Mutations in a minibinder directed at lysylphosphatidylglycerol synthetase

The target, lysylphosphatidylglycerol synthetase or one domain of it, had the sequence: MARKTIVTLEDDLDGSKASETVIFAVDGTEYEIDLNDEHANELREALRRYTDAARKSSGSRGRSARKPSPNDAKAIRMWALDNGIQVNTRGRIQADVVEQYRAAH

The starting 90-residue minibinder had the sequence: SSPDEDAEARRKLLVFIGAAIFRRQLREREAGLPPEVREENLALIRAYRRRLEAAPPEELERVFAEHLRRVRRRVRELRRARERAARANQ

Backbone model:
Amino acid sequence: MARKTIVTLEDDLDGSKASETVIFAVDGTEYEIDLNDEHANELREALRRYTDAARKSSGSRGRSARKPSPNDAKAIRMWALDNGIQVNTRGRIQADVVEQYRAAH
Amino acid sequence: SSPDEDAEARRKLLVFIGAAIFRRQLREREAGLPPEVREENLALIRAYRRRLEAAPPEELERVFAEHLRRVRRRVRELRRARERAARANQ
């Protein structure tokens, strides 16, 4: 008697009926995940944001990464707030805060 | 999009991947167990997803790195099993 294999796909997040298997890679590691339509759409949307960000950074001829240098003050303030470091809200950022930012980056 | 929005998208993706990998590991172990184990595992997945969503970014990255190591081992095992099956059919 010939062997018959019946494959039933279950969604890897909630156990419902899966409609597809999605294959993707993160940091060079490939994943295979069975998903219903709702979860497959969620994954694709999250991956689209990643893909769009990568396309923007790779669109140059490899000469320069766009550094957010005109906005360094904003980045330093946000970093300081996230780390519990007191920083002025207006004017020039304190030099010791800038040094701490640079040492951490 | 801003760097903060990109970081938020990354966090959501890591939570999604981590929960999906965890669910798949539990499903592999459900075979031959009573049906109520499946329902308990689904509740564990929901609780796990909520915990990952609340985790600080550093903890989430650490959890994901651990899952990556396990997945890489699993992929190697599956590849070797497919090679053994192919030889058995020759």

The site on the target combined hydrophobic residues from strands (Phe24, Val26, Tyr31, Ile33, Leu35) and from helical segments (Leu43, Ala46, Leu47, Tyr50). It also included Glu32, Asp34, His39, Glu42, Arg49 and an acidic loop carrying Glu10, Asp12, Leu13 and Asp14. All structures, and every gain, loss or unchanged result, were estimated by computation rather than measured. Each mutant was made from, and compared with, the best design so far, called the parent.

The first mutant changed serine 2 to proline in the binder's N-terminal loop. The starting design could not be placed reliably on the target, so Ser2 had no assignable contacts. The mutant ranked about the same, its placement was also uncertain, and the parent was retained.

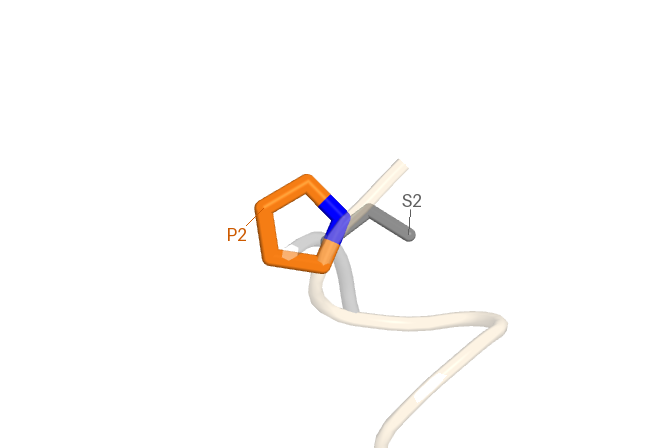
Serine 2 to proline, with the old side chain in gray and the new in orange; target residues, blue in other close-ups, are too distant to be drawn. Throughout, dashed lines are the polar contacts of just the one model drawn; the text counts only contacts that most of the models share.

Alanine 20 to lysine and arginine 27 to glycine, in binder helix 1, were combined with phenylalanine 64 to tryptophan in helix 3. None of these positions had known partners. The combination ranked worse and remained without a dependable orientation, so contacts could not explain the decline.

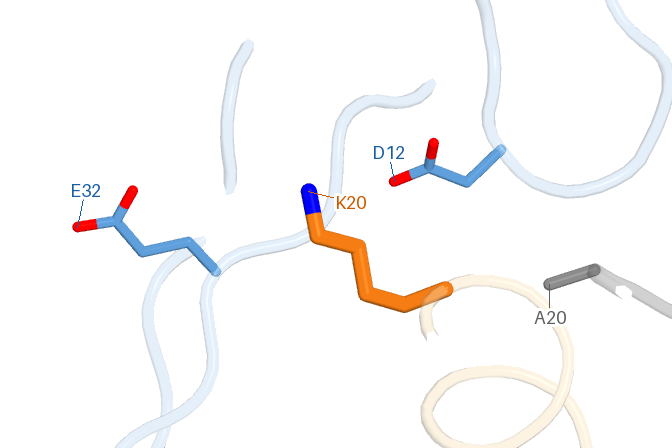
Alanine 20 to lysine, with target Asp12 and Glu32.

Alanine 19 to arginine altered a single helix 1 position, again with undefined contacts. This mutant ranked worse. The long, charged side chain may have been harder to accommodate, but no reliable complex was available to support that idea.

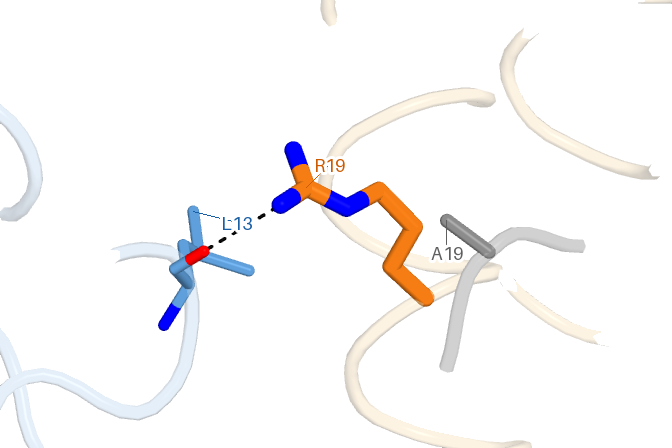
Alanine 19 to arginine, with target Leu13.

Alanine 9 to proline and arginine 23 to alanine replaced two helix 1 residues whose partners were unknown. The ranking was essentially unchanged, and neither mutation was kept. Proline usually disturbs a helix, but any such cost was not apparent in this still poorly positioned binder.

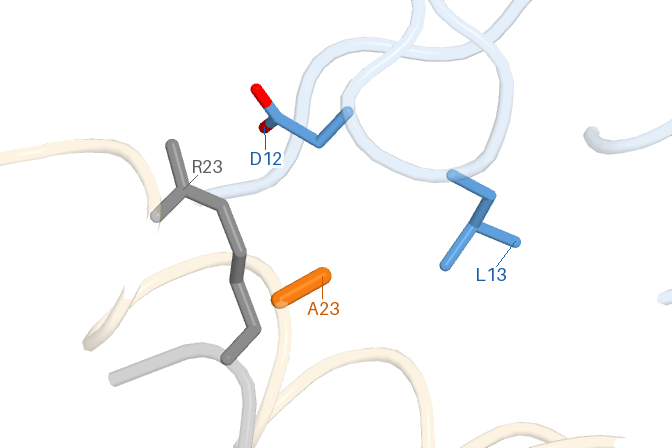
Arginine 23 to alanine, with target Asp12 and Leu13.

Alanine 20 to phenylalanine was paired with leucine 42 to histidine in helix 2, neither position having assigned contacts. The pair ranked worse than the parent. No trustworthy binding arrangement emerged, and the cause remained open.

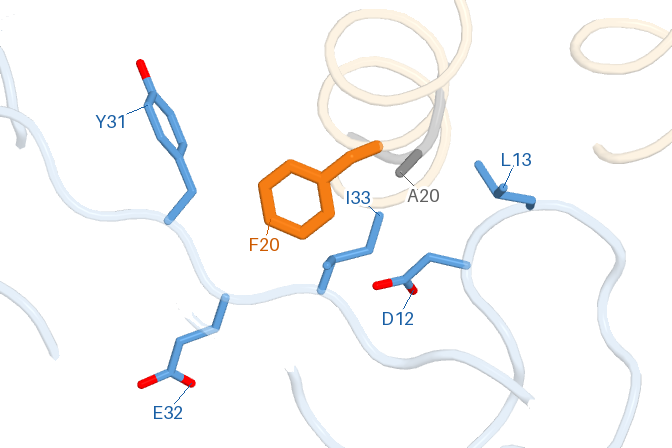
Alanine 20 to phenylalanine, with target Asp12, Leu13, Tyr31, Glu32 and Ile33.

Alanine 9 to glutamate was combined with isoleucine 45 to arginine and arginine 46 to lysine, the latter two in helix 2. The original residues had no defined partners. This mutant ranked better and became the parent. The binder could now be placed on the target: its Glu9 formed a salt bridge with target Arg49, its Arg45 hydrogen-bonded to the backbone of target Asp12, and its Lys46 lay against target Asp14. Attachment through both helices may have settled the orientation, although no single mutation could be credited.

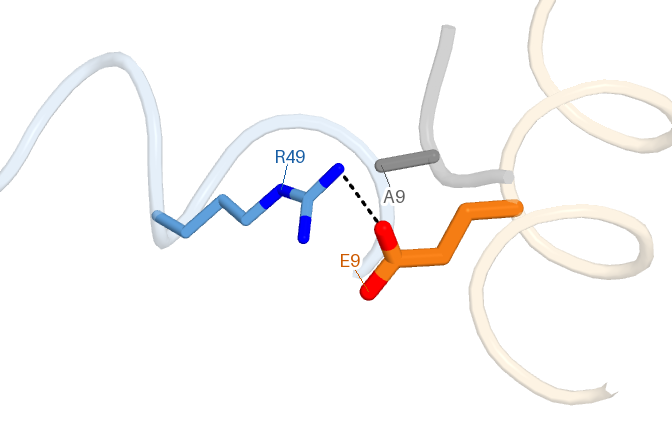
Alanine 9 to glutamate, with target Arg49.

Serine 1 to glutamate and lysine 46 to phenylalanine came next. The terminal Ser1 had only grazed target Arg49, whereas Lys46 had rested on target Asp14. The mutant ranked worse and lost its well-defined orientation. An aromatic ring probably suited the acidic loop less than a positive side chain did, though the terminal mutation may have contributed.

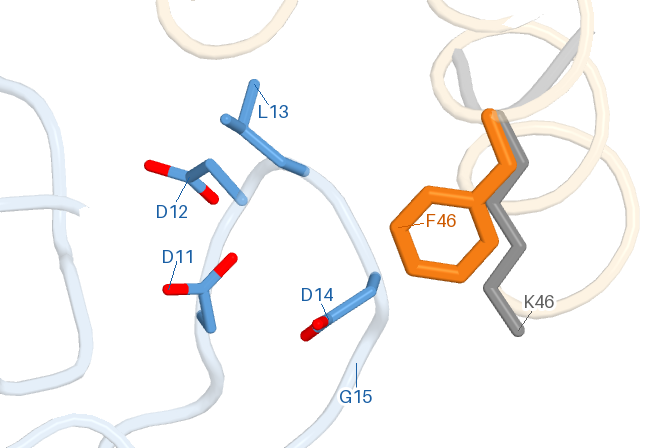
Lysine 46 to phenylalanine, with the target loop from Asp11 to Gly15.

Alanine 20 to aspartate was made together with arginine 45 to glutamine. In the parent, Ala20 sat against target Phe24 and Ile33, and Arg45 bonded to the backbone of target Asp12. The pair was predicted to destabilize the complex greatly, and the binder could no longer be placed reliably. A carboxylate facing hydrophobic residues and the loss of positive charge beside the acidic loop were both plausible causes.

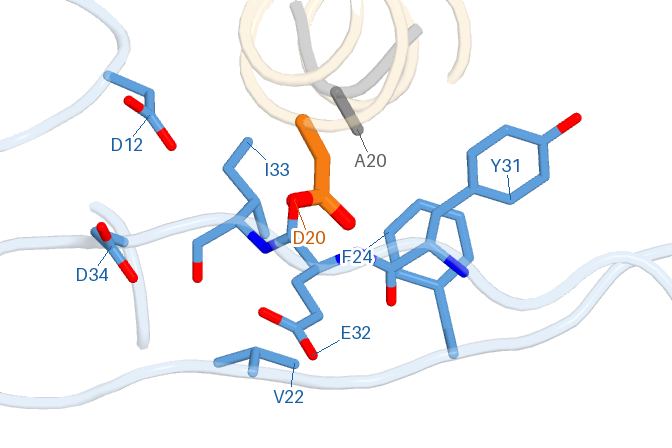
Alanine 20 to aspartate, with target residues including Phe24, Tyr31 and Ile33.

Another mutant carried phenylalanine 16 to tyrosine and alanine 20 to arginine in helix 1, with arginine 49 to proline in helix 2. Phe16 had contacted target Leu13, Leu35, His39, Glu42 and Leu43, and Ala20 target Phe24 and Ile33. Binder Arg49 had touched target Leu13 and hydrogen-bonded to target His39. The mutant ranked far worse, with no dependable binding geometry. Each mutation had a possible cost: a buried hydroxyl, a bulky charge on a nonpolar surface, or a proline within a helix.

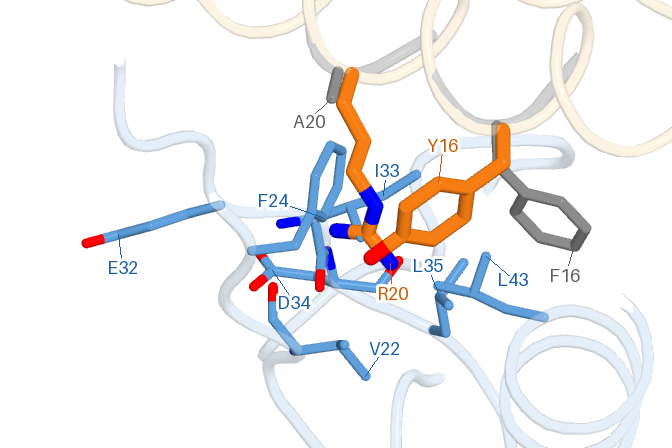
Phenylalanine 16 to tyrosine and alanine 20 to arginine, with target residues including Phe24, Ile33, Leu35 and Leu43.

Alanine 20 to lysine was then paired with arginine 38 to asparagine in helix 2. Ala20 had faced target Phe24 and Ile33, while Arg38 had formed a salt bridge with target Glu10. Much weaker binding was predicted, and the binder's position became uncertain. Lysine probably fitted the hydrophobic patch poorly, and neutral asparagine could not supply a salt bridge, but their effects were not separated.

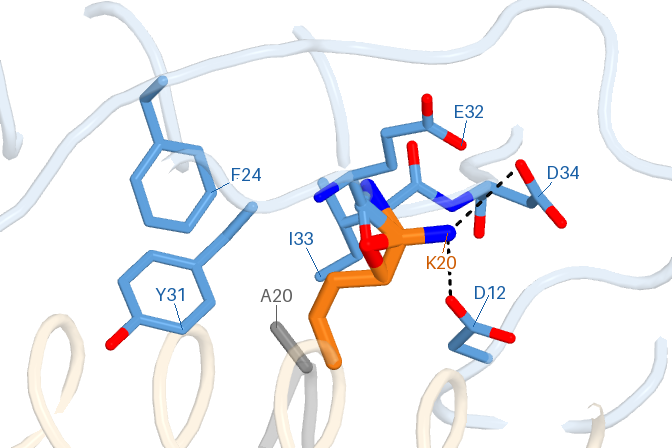
Alanine 20 to lysine, with target residues including Phe24, Glu32 and Ile33.

Valine 15 to isoleucine added one carbon to a helix 1 side chain that touched target Leu13. The mutant was predicted to bind far more tightly and became the parent. Ile15 contacted the same leucine, and elsewhere binder Arg27 gained a salt bridge with target Asp34. The larger side chain may have filled the space beside the leucine better and seated the helix more favorably. Here the gain belonged to a single mutation.

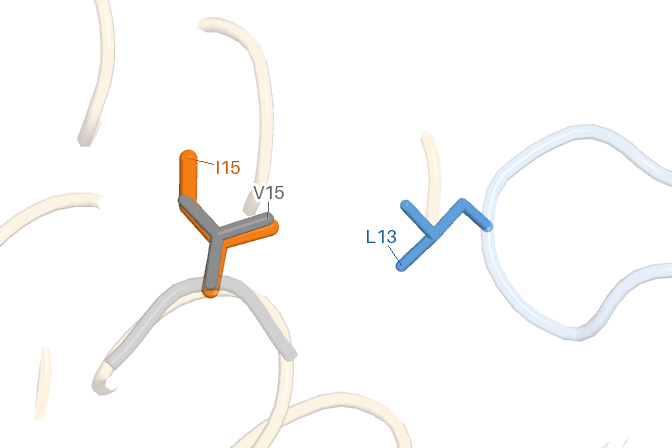
Valine 15 to isoleucine, with target Leu13.

Leucine 13 to methionine in binder helix 1 was combined with arginine 38 to glutamate. This leucine had lain against target Ala46, Leu47 and Tyr50, and Arg38 had paired with target Glu10. The result ranked worse. Met13 touched target Leu43, Leu47 and Tyr50, while Glu38 found no consistent partner. Binder Leu42 lost contact with target Gly15, although binder Arg27 gained a salt bridge with target Asp12. Repulsion between Glu38 and the acidic loop was a likely cause, but methionine could not be excluded.

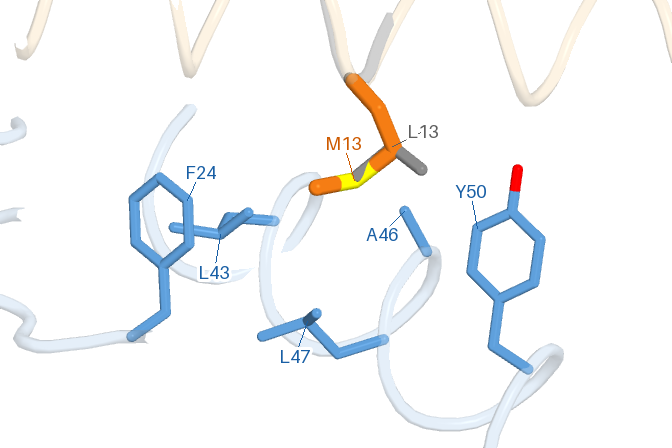
Binder leucine 13 to methionine, with target Phe24, Leu43, Ala46, Leu47 and Tyr50.

Glutamate 9 to alanine and arginine 38 to lysine changed residues that had formed salt bridges with target Arg49 and Glu10, respectively. The mutant ranked better, and both mutations were carried forward. Lys38 kept the bridge to target Glu10, whereas the restored Ala9 only brushed target Ala46 and Arg49. The Glu9 salt bridge was therefore dispensable in this background. The contacts did not explain the gain, although alanine's preference for helices may have helped.

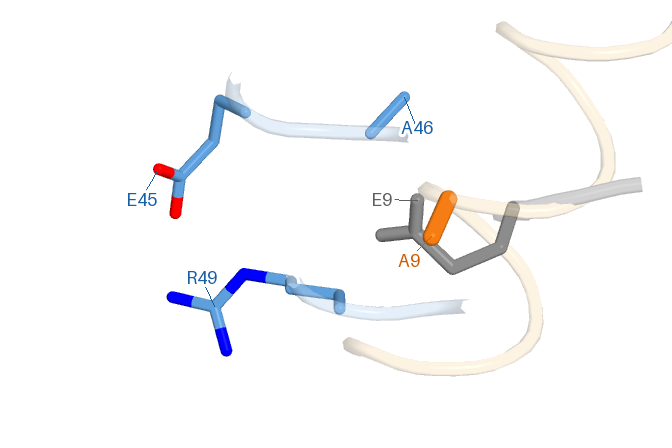
Glutamate 9 to alanine, with target Glu45, Ala46 and Arg49.

Arginine 45 to tyrosine replaced the residue that hydrogen-bonded to the backbone of target Asp12. This mutation alone was predicted to destabilize the complex severely, leaving no reliable orientation. Arginine's reach, hydrogen-bond donors and positive charge probably matched the acidic loop in a way that a rigid, neutral ring could not.

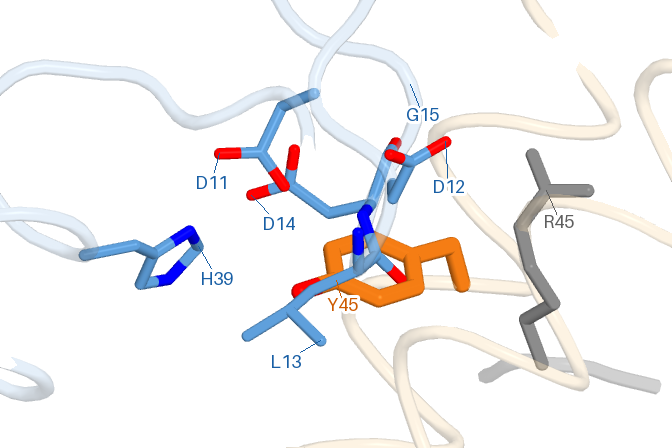
Arginine 45 to tyrosine, with target Asp11 through Gly15 and His39.

Arginine 23 to asparagine was combined with arginine 72 to threonine in helix 3. Arg23 had formed salt bridges with target Asp12, Glu32 and Asp34, while Arg72 had made only glancing contact with target Asn83. The mutant ranked far worse. Asn23 still touched target Asp12 but made no salt bridges, and Thr72 had no lasting contact. The binder shifted, its Phe16 reaching target Ile33 and its Arg27 pairing with target Asp12. Loss of charge at position 23 seemed the likelier cause. The earlier neutral result with alanine there came from a parent with no defined interface to lose.

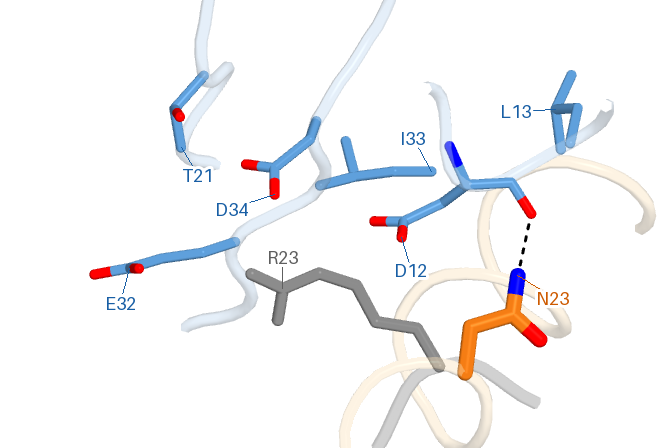
Arginine 23 to asparagine, with target residues including Asp12, Glu32 and Asp34.

Alanine 20 to leucine, isoleucine 21 to lysine and arginine 23 to methionine were introduced together in helix 1. In this parent, Ala20 touched target Tyr31 and Ile33, Ile21 touched target Tyr31, and Arg23 engaged the acidic cluster. The mutant was predicted to bind far more weakly and could not be positioned with confidence. Crowding at position 20, a charge replacing a hydrophobic contact at 21 and the removal of charge at 23 could each have contributed.

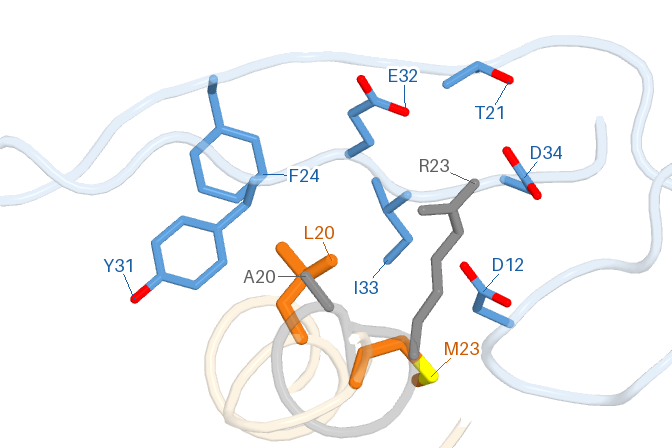
Alanine 20 to leucine and arginine 23 to methionine, with target residues including Asp12, Tyr31, Glu32, Ile33 and Asp34.

Phenylalanine 16 to leucine was paired with lysine 38 to tyrosine. Phe16 had nestled among target Leu13, Leu35, His39, Glu42 and Leu43, and Lys38 had bridged to target Glu10. This mutant ranked far worse. Leu16 contacted target Phe24, Ile33 and Leu43, and Tyr38 made a hydrogen bond to target Glu10 in place of the salt bridge. The binder moved, gaining contacts through its Asp6, Ala9 and Lys12 while its Leu13, Ile17 and Ala20 each lost a partner. A smaller side chain at 16 may have let helix 1 slip, with the lost charge at 38 possibly adding to the cost.

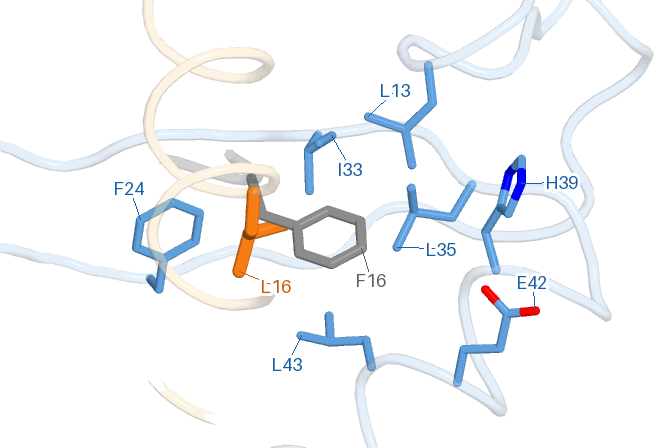
Phenylalanine 16 to leucine, with target Leu13, Phe24, Ile33, Leu35, His39, Glu42 and Leu43.

The best design overall carried valine 15 to isoleucine, arginine 38 to lysine, isoleucine 45 to arginine and arginine 46 to lysine, with position 9 returned to alanine. It ranked far better than the start and had a confidently predicted interface.

Its sequence was: SSPDEDAEARRKLLIFIGAAIFRRQLREREAGLPPEVKEENLALRKAYRRRLEAAPPEELERVFAEHLRRVRRRVRELRRARERAARANQ

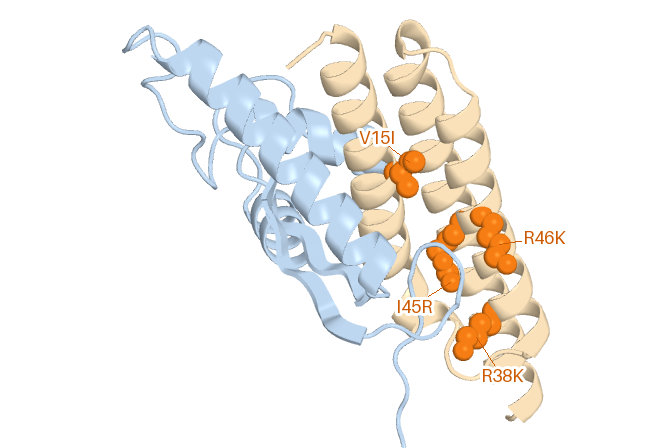
The final complex, with the target in pale blue, the binder in pale orange and side chains that differ from the start as orange spheres.

Taken together, the predictions favored a binder whose helix 1 presented a closely fitting hydrophobic face. Binder Phe16 lay among target Leu13, Leu35, His39 and Leu43, and isoleucine at 15 was strongly preferred to valine against target Leu13. Binder Leu13 covered target Ala46, Leu47 and Tyr50, while binder Ile17, Ala20 and Ile21 covered the strand surface around target Tyr31. A small residue appeared to suit position 20, since every mutant with a larger or charged one ranked worse, although each also carried other mutations.

Around this face, the predictions favored positive side chains opposite the target's acids. Binder Arg23 and Arg27 served the cluster of target Asp12, Glu32 and Asp34, and binder Lys12 paired with target Glu42; binder Glu5 supplied the reverse pairing with target Arg49. On helix 2, Lys38, Arg45 and Lys46 lined the acidic loop, with Arg45 the most directly supported by a single mutation, and binder Arg49 bonded to target His39. The predictions argued against neutralizing or reversing the charges at 23, 38, 45 and 46, replacing Phe16, or adding charge to the hydrophobic face.